The target is a carrier domain-containing protein from Rhodobacterales, with this sequence: MPENTVSDQAMRAFLRSSVARIAKRPVEEIDDETPIQDYGLTSLEVVILSGSLEDEFGLEIDPALVFEFRTIDLVCERLAGDRG

The starting antibody Fv, with heavy (HC) and light (LC) chains each numbered sequentially, is: VH: QVQLVQSGAELKKPGSSVKVSCKASGYTFTKGFMNWVKQAPGQGLEWIGRIHPGNGSTHYNQDFKDKATLTVDKSTNTAYMELSSLRSEDTAVYYCARNINFFLSDWGQGTLVTVSS VL: DIQMTQSPSTLSASVGDRVTITCKASENIIILVSWYQQKPGKAPKLLIYGAYLLYTGVPSRFSGSGSGTDFTLTISSLQPDDFATYYCGQFFTRSGTFGQGTKVEVK

The two are predicted to dock like this:
Amino acid sequence: MPENTVSDQAMRAFLRSSVARIAKRPVEEIDDETPIQDYGLTSLEVVILSGSLEDEFGLEIDPALVFEFRTIDLVCERLAGDRG
Amino acid sequence: QVQLVQSGAELKKPGSSVKVSCKASGYTFTKGFMNWVKQAPGQGLEWIGRIHPGNGSTHYNQDFKDKATLTVDKSTNTAYMELSSLRSEDTAVYYCARNINFFLSDWGQGTLVTVSS
Amino acid sequence: DIQMTQSPSTLSASVGDRVTITCKASENIIILVSWYQQKPGKAPKLLIYGAYLLYTGVPSRFSGSGSGTDFTLTISSLQPDDFATYYCGQFFTRSGTFGQGTKVEVK
């Protein structure tokens, strides 16, 4: 079976679990519409999160996009090419 | 623990090619870029490029686009760098290095490639 | 490409000295600089990541600072084991780059 497409669900699951781990919260408390920093992540931790996303999926994140991370929804929309 | 073990030293003639290997263990090979770095004798570090083993994505330093080819074998957790059309200025130690979150966290021991007639 | 300009190229120091090495990026890289130590015949090893975070096993006499384009590596009290060459690097962009290196040698 081809494994050539990162699913939106895989990306969202990774981001939820990563935010949960950093924030020391149960993953079920992380939703895609709450600003990531509202879970207590610092700006450094948000930048490191973007690097973790690159590492996980082999993505190439425009450096300017690092400053635009707000919610899991926006991250995923931006990586799909949408500007929401 | 994370280990990157590189293949042994190579003595090559000009015009030939060489393929250096880097076997990874202690982490999930398909998650995170593998980088390659050149250090000519007495010189600094020069980034060659990187490859993502999970999807095969590559980036090359412009100076190495026609010199180096990066590949992976996921079944053996091994990254490869092939250098073509070897010349004397390709004599160097070549390192593989794993990056985590934009940083080169783990390095191989280096492979000396010597090109001489 | 982002150029990384290191200074000085060579630094003579004595054990116990405070040593400062600087690195300037040609573009804003936030805090995404890393510092590496290399001894002759050995692979580089990561010392500092994220401009100021110590990598595992690195002595606390090493510290880093800076953001944006200007970064500093400091050794608060130089030890015999610290005579080495130091590199800054950035891999934030698609074409990673190193500074040219700073050799710290015995005075």
């Amino acid at each position: 079976m081809p494994e050539n497409t990162v699913s939106d669900q895989a990306m969202r699951a990774f981001l939820r679990s990563s935010v949960a781990r950093i924030a020391k919260r149960p993953v079920e408390e992380i939703d895609d519409e709450t600003p990531i920093q509202d879970y207590g992540l610092t700006s450094l931790e948000v930048v490191i999160l973007s690097g973790s996303l690159e590492d996980e999926f082999g993505l190439e994140i425009d450096p300017a996009l690092v400053f635009e991370f707000r919610t899991i929804d926006l991250v995923c929309e931006r990586l799909a090419g949408d500007r929401g | 623990q994370v280990q990157l073990v590189q293949s042994g030293a190579e003595l090559k003639k000009p015009g030939s090619s060489v393929k250096v290997s880097c076997k990874a263990s202690g982490y999930t090979f398909t998650k995170g870029f593998m980088n390659w770095v050149k250090q000519a004798p007495g010189q600094g570090l020069e980034w060659i490029g990187r490859i993502h083993p999970g999807n095969g994505s590559t980036h090359y330093n412009q100076d190495f686009k026609d010199k180096a080819t990066l590949t992976v074998d996921k079944s053996t957790n091994t990254a490869y760098m092939e250098l073509s059309s070897l010349r004397s200025e390709d004599t160097a130690v070549y390192y593989c290095a794993r990056n985590i979150n934009f940083f080169l966290s783990d390095w191989g021991q280096g492979t000396l490639v010597t090109v001489s007639s | 490409d982002i150029q990384m300009t290191q200074s000085p190229s060579t630094l003579s120091a004595s054990v116990g000295d405070r040593v400062t090495i600087t690195c300037k990026a040609s573009e804003n890289i936030i805090i995404l600089v890393s510092w590496y130590q290399q001894k002759p015949g050995k692979a580089p090893k990561l010392l500092i990541y994220g401009a100021y975070l110590l990598y595992t096993g690195v002595p606390s006499r090493f510290s880093g600072s800076g953001s944006g384009t200007d970064f500093t590596l400091t050794i608060s009290s130089l030890q015999p084991d610290d005579f080495a060459t130091y590199y800054c690097g950035q891999f934030f962009t698609r074409s990673g780059t190193f500074g040219q290196g700073t050799k710290v040698e015995v005075k």

All structures and binding outcomes here come from computation rather than experiment.

## Trial 1: HC F102Y

HC Phe102, in CDR-H3, rests against Ser50, Gly51 and Glu54 on a target helix. What does adding a hydroxyl with F102Y do?

The mutation is predicted to be harmless but no improvement, so the starting sequence remains the working design. The tyrosine packs against the target's Val47, Gly51 and Glu54 and hydrogen-bonds to Ser50. Why that bond brings no gain is unclear.

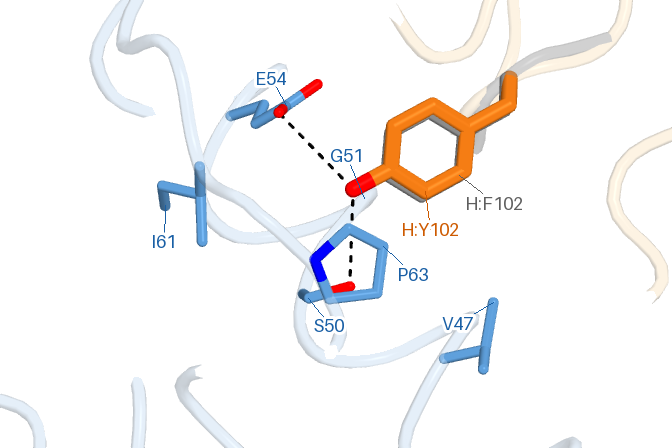
HC F102Y beside target Val47, Ser50, Gly51 and Glu54, with the old side chain gray, the new one orange and target residues blue. Here and below, any dashes link polar atoms that lie close in one sampled model; the text counts only contacts that most of the models share.

## Trial 2: HC R50Y

HC Arg50, in CDR-H2, only grazes the target's Glu54. How does the uncharged ring of R50Y compare?

Predicted affinity holds about level, and the arginine stays. The tyrosine hydrogen-bonds to target Glu60 and HC Phe33 gains packing, while LC Tyr52 and LC Arg94 lose some. These shifts may cancel.

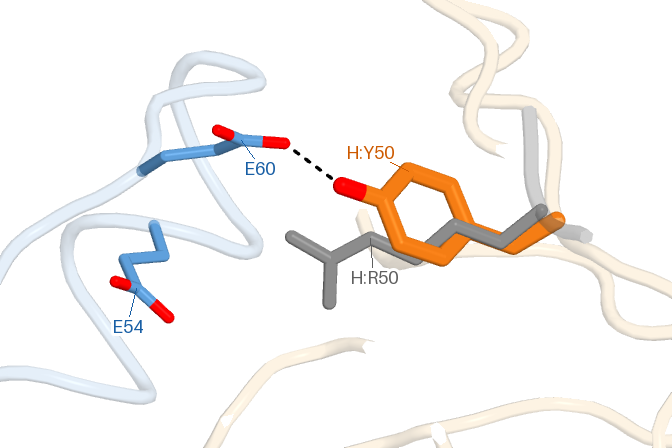
HC R50Y with target Glu54 and Glu60.

## Trial 3: HC N99R

In CDR-H3, HC Asn99 hydrogen-bonds to the target's Asp55. What happens when N99R puts a long, positive side chain there?

Predicted affinity rises, and N99R enters the working design. The arginine forms salt bridges with Glu54 and Asp55, so it probably succeeds by matching this acidic stretch of helix in both charge and reach. Nearby, HC Arg50 pairs with target Glu60 as HC His59 lets go of it.

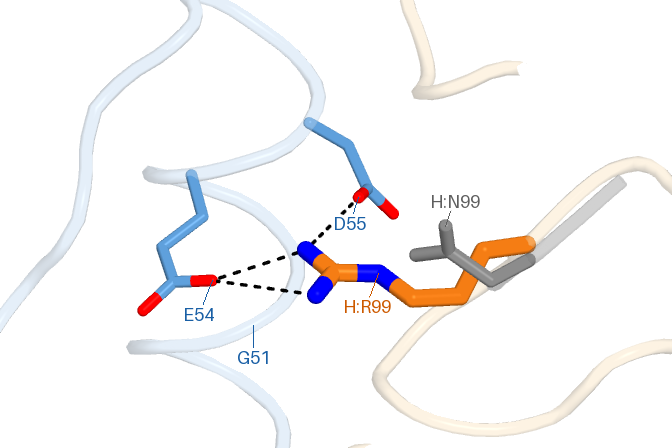
HC N99R with target Gly51, Glu54 and Asp55.

## Trial 4: HC N101H

HC Asn101, also in CDR-H3, packs against target Ile48 and hydrogen-bonds to Ser52 and, through its own backbone, to Asp55. How does a polar ring, N101H, fare here?

It is predicted to be tolerated, without enough change to be adopted. Histidine keeps similar contacts and adds packing against Gly51 and Ser52, apparently doing much the same job as asparagine.

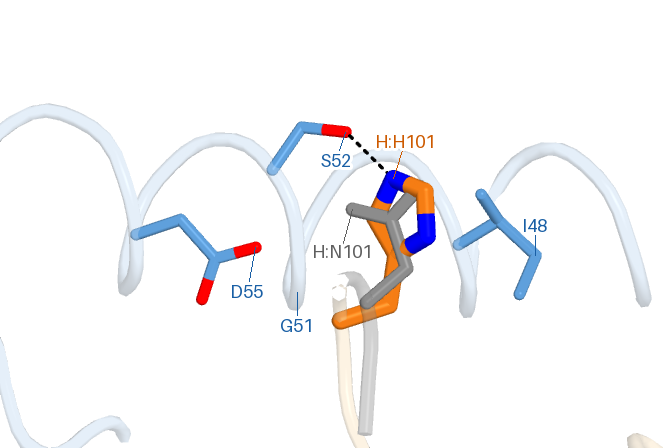
HC N101H with target Ile48, Gly51, Ser52 and Asp55.

## Trial 5: LC R94H

In the working design, LC Arg94 of CDR-L3 makes only slight contact with target Glu60. Does R94H make a difference?

By the score the two are about equal, and Arg94 is retained. The histidine is just as marginal, while HC His59 regains its hydrogen bond to Glu60. With HC Arg50 already serving that glutamate, the second arginine may matter little.

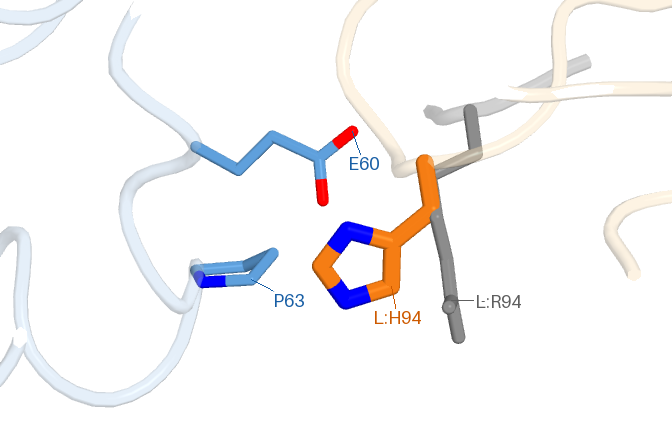
LC R94H with target Glu60 and Pro63.

## Trial 6: HC F102E

The ring of HC Phe102 lies over target Ser50, Gly51 and Glu54. What follows if F102E replaces it with a carboxylate?

This is predicted to be harmful, so phenylalanine stays. The ring's packing disappears and the new glutamate sits close to the target's Glu54. Like-charge repulsion probably compounds the loss.

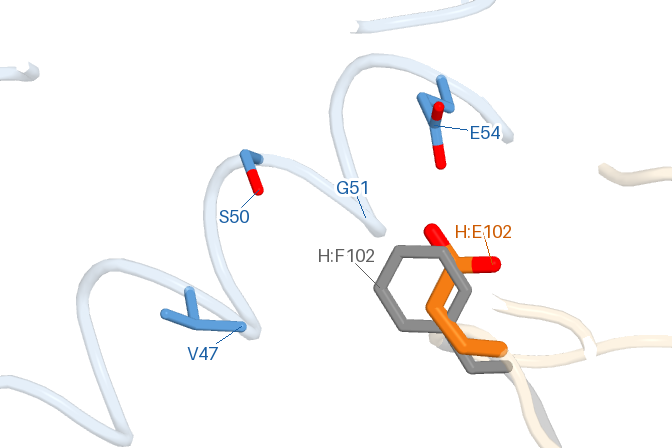
HC F102E with target Val47, Ser50, Gly51 and Glu54.

## Trial 7: LC Y52F

LC Tyr52, in CDR-L2, now just brushes the target's Leu44. What is the effect of removing its hydroxyl with Y52F?

Predicted binding is essentially unchanged, and the mutation is not kept. Phenylalanine does pack against Leu44, which suggests that either ring suits this hydrophobic spot and the hydroxyl contributes little.

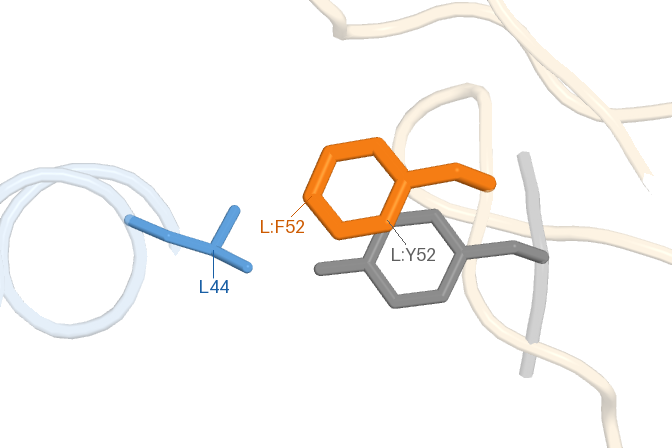
LC Y52F with target Leu44.

## Trial 8: HC F102M

Methionine is hydrophobic like HC Phe102, but flexible. How does F102M do in place of the ring that covers target Ser50, Gly51 and Glu54?

The variant is inferior by the score and is dropped. Methionine packs against target Pro63 instead, giving up the original patch. Glycine leaves a flat opening on a helix, and a broad ring probably covers it better than a thin chain.

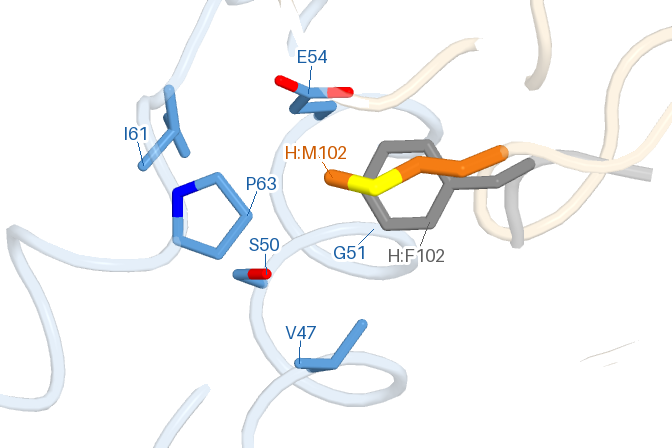
HC F102M with target Ser50, Gly51, Glu54 and Pro63.

## Trial 9: HC R99P

HC Arg99 forms salt bridges with target Glu54 and Asp55. What does the rigid proline of R99P do to the interface?

It is predicted to diminish binding, and Arg99 remains. Proline hardly reaches Asp55, and HC Arg50 switches from target Glu60 to Glu54. Losing the charge pairing is the likely cost, though proline may also constrain the loop.

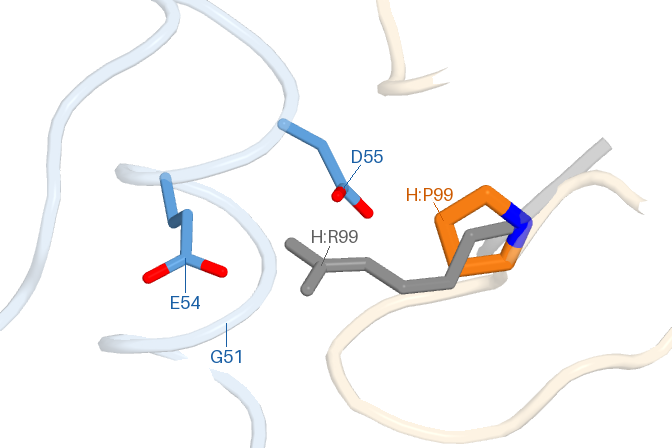
HC R99P with target Gly51, Glu54 and Asp55.

## Trial 10: HC N101H/LC L32A

HC Asn101 touches target Ile48, Ser52 and Asp55, while LC Leu32, in CDR-L1, packs against Val47. What comes of making N101H/L32A together?

The pair is predicted to be advantageous, and both mutations join the working design. His101 adds packing against Gly51 and Ser52 and a further hydrogen bond to Asp55. Ala32 has no lasting target contact, but LC Tyr52 settles against Leu44. Since N101H alone changed little, the gain seems to need L32A, by itself or in combination. Perhaps the smaller side chain gives its neighbors room to fit.

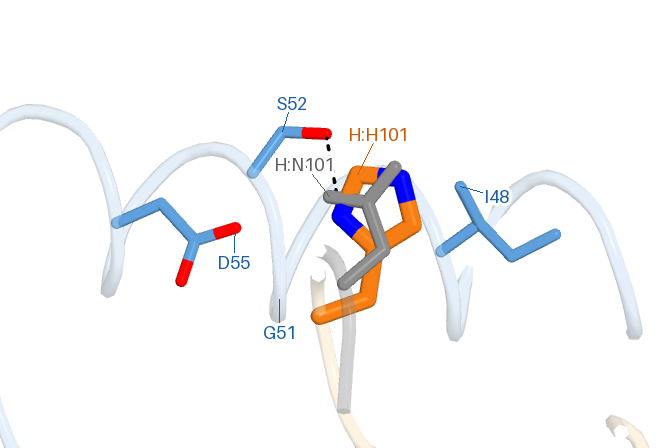
HC N101H with target Ile48, Gly51, Ser52 and Asp55.

## Trial 11: HC F102S

In the new working design, HC Phe102 packs against target Val47. What about a small, polar replacement, F102S?

Predicted affinity falls, so the mutation is discarded. Serine scarcely touches Val47, and neighboring HC His101 loses packing against Gly51 and Ser52 along with a hydrogen bond to Asp55. The ring seems to support the loop's fit as well as supplying its own contact.

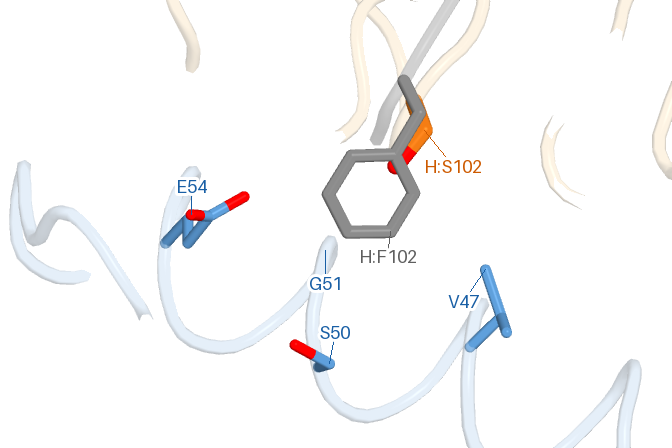
HC F102S with target Val47, Ser50, Gly51 and Glu54.

## Trial 12: HC F33K

HC Phe33, in CDR-H1, lies against target Glu54 and Gly58, where the helix gives way to a loop. With acidic residues all around, how does F33K perform?

It is predicted to be severely damaging, and Phe33 stays. No reliable bound arrangement emerges, so the lysine's contacts are unknown. One plausible reading is that this site needs a flat ring against the glycine, and nearby negative charge cannot make up for its absence.

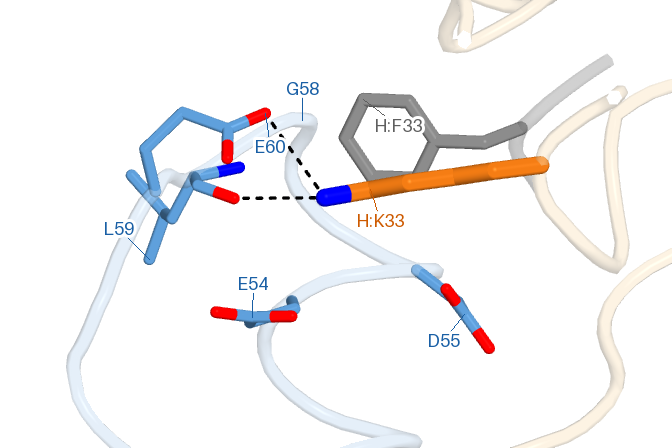
HC F33K with target Glu54, Asp55, Gly58 and Glu60.

## Trial 13: HC K31H

HC Lys31, in CDR-H1, packs against target Glu56 and forms a salt bridge with it. Where does K31H leave the design?

The change is predicted to be harmful and is not carried forward. Histidine packs against Asp55 instead, and HC His101 loses some of its contacts. Shorter and mostly uncharged, histidine is probably a poor substitute as a partner for Glu56.

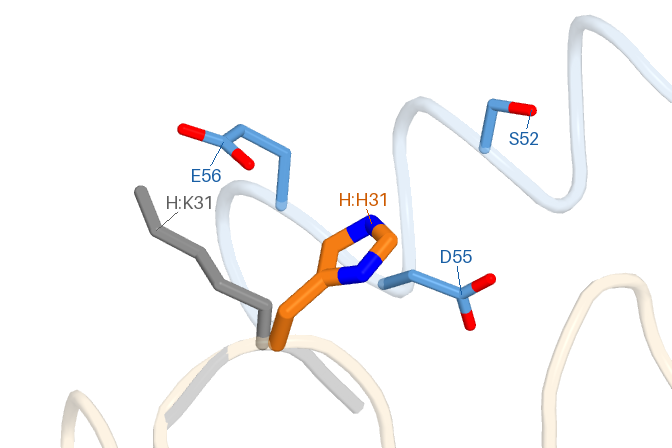
HC K31H with target Ser52, Asp55 and Glu56.

## Trial 14: LC Y52S/F92Y

LC Tyr52 packs against target Leu44, and LC Phe92, in CDR-L3, against Pro63 and Val66. What is the result of Y52S/F92Y?

Together they are predicted to diminish binding, and neither is kept. Ser52 makes no steady contact, and Tyr92 keeps Pro63 but loses Val66. LC Ile30 and LC Thr93 also lose packing there. Poorer coverage of the target's hydrophobic residues is the likely cause, though it cannot be assigned to either mutation alone.

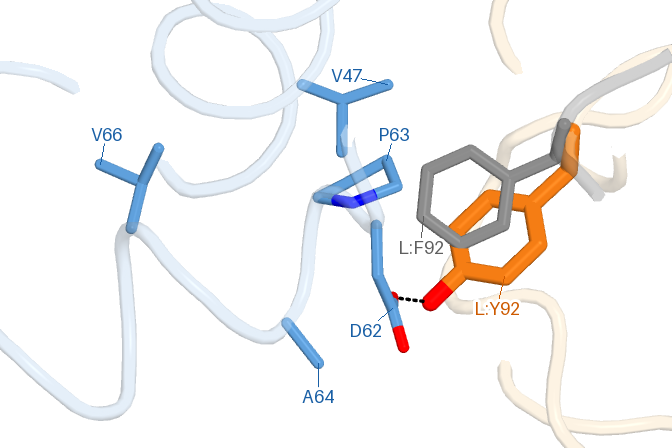
LC F92Y with target Val47, Pro63 and Val66.

## Trial 15: HC F33L/LC F92M

HC Phe33 covers target Glu54 and Gly58, and LC Phe92 covers Pro63 and Val66. What if F33L/F92M trades both rings for nonaromatic hydrophobic side chains?

Predicted affinity falls steeply, and the working design stands. Leu33 retains only Glu54 and Met92 only Pro63, while other LC contacts with Leu44, Pro63 and Val66 vanish. Shape seems to matter beyond hydrophobicity, but the share of each mutation is unknown.

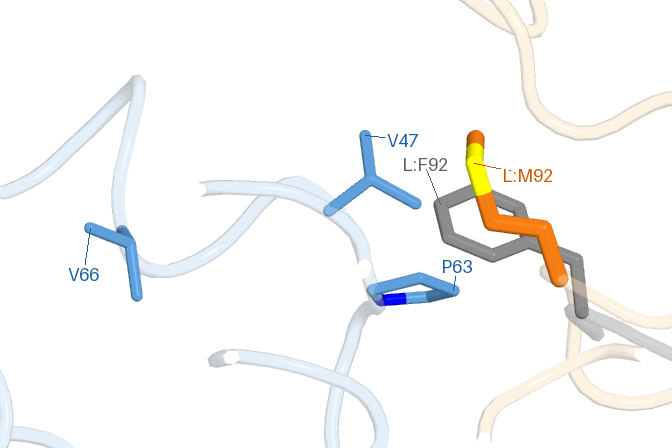
LC F92M with target Val47, Pro63 and Val66.

## Trial 16: HC F102Y

HC Phe102 packs against target Val47, in a design that has acquired HC N99R/N101H and LC L32A since the first trial. What does F102Y do in this setting?

It is predicted to boost binding and is adopted. Tyrosine packs against Val47, Ser50, Gly51 and Glu54, and hydrogen-bonds to Glu54 as well as Ser50, although HC His101 gives up a bond to Asp55. The same mutation made no clear difference earlier, so the intervening changes probably position the ring to make better use of its hydroxyl.

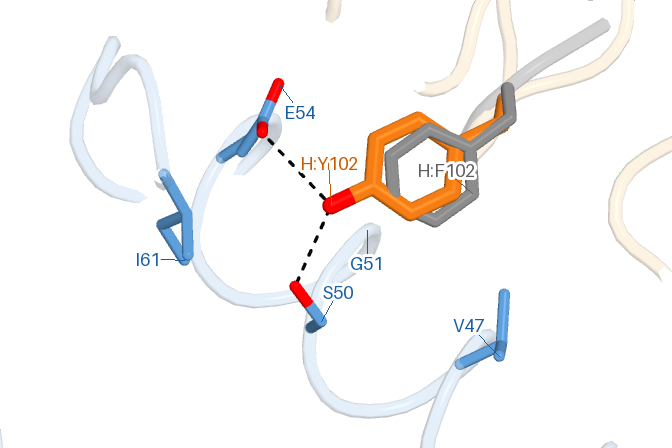
HC F102Y with target Val47, Ser50, Gly51 and Glu54.

## What the target favors

The best design carries HC N99R/N101H/F102Y and LC L32A. It is far superior to the start by the score, and its modelled interface is moderately confident.

Its sequence is: VH: QVQLVQSGAELKKPGSSVKVSCKASGYTFTKGFMNWVKQAPGQGLEWIGRIHPGNGSTHYNQDFKDKATLTVDKSTNTAYMELSSLRSEDTAVYYCARRIHYFLSDWGQGTLVTVSS VL: DIQMTQSPSTLSASVGDRVTITCKASENIIIAVSWYQQKPGKAPKLLIYGAYLLYTGVPSRFSGSGSGTDFTLTISSLQPDDFATYYCGQFFTRSGTFGQGTKVEVK

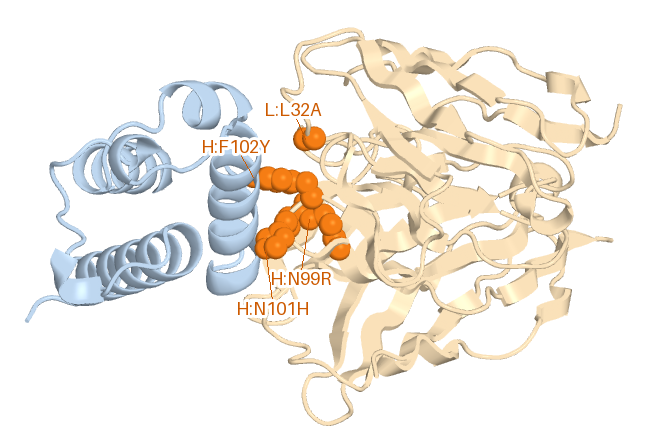
The final complex, with the target pale blue, the binder pale orange and side chains that differ from the start as orange spheres.

The predictions favor long, positive side chains facing the target's acidic residues: HC Arg99 for Glu54 and Asp55, and HC Lys31 for Glu56. Target Glu60 is less demanding, since either of its final partners, HC Arg50 or LC Arg94, could be replaced with little predicted effect when tested.

They also favor aromatic rings over the target's glycines, with HC Phe33 at Gly58 and HC Tyr102 at Gly51, where the hydroxyl can reach Ser50 and Glu54. HC 101 suits a polar residue that bonds to Ser52, and histidine there is favored alongside a small alanine at LC 32. The hydrophobic patch of Leu44, Val47, Pro63, Val66 and Phe67 is covered largely by the light chain, where rings at LC 52 and LC 92 appear worth keeping, though the evidence for that comes from paired mutations.

The predictions argue against acidic, small or flexible side chains at HC 102, against giving up the charge at HC 31 or HC 99, and against replacing the ring at HC 33, even with a lysine that seems to match the surrounding charge.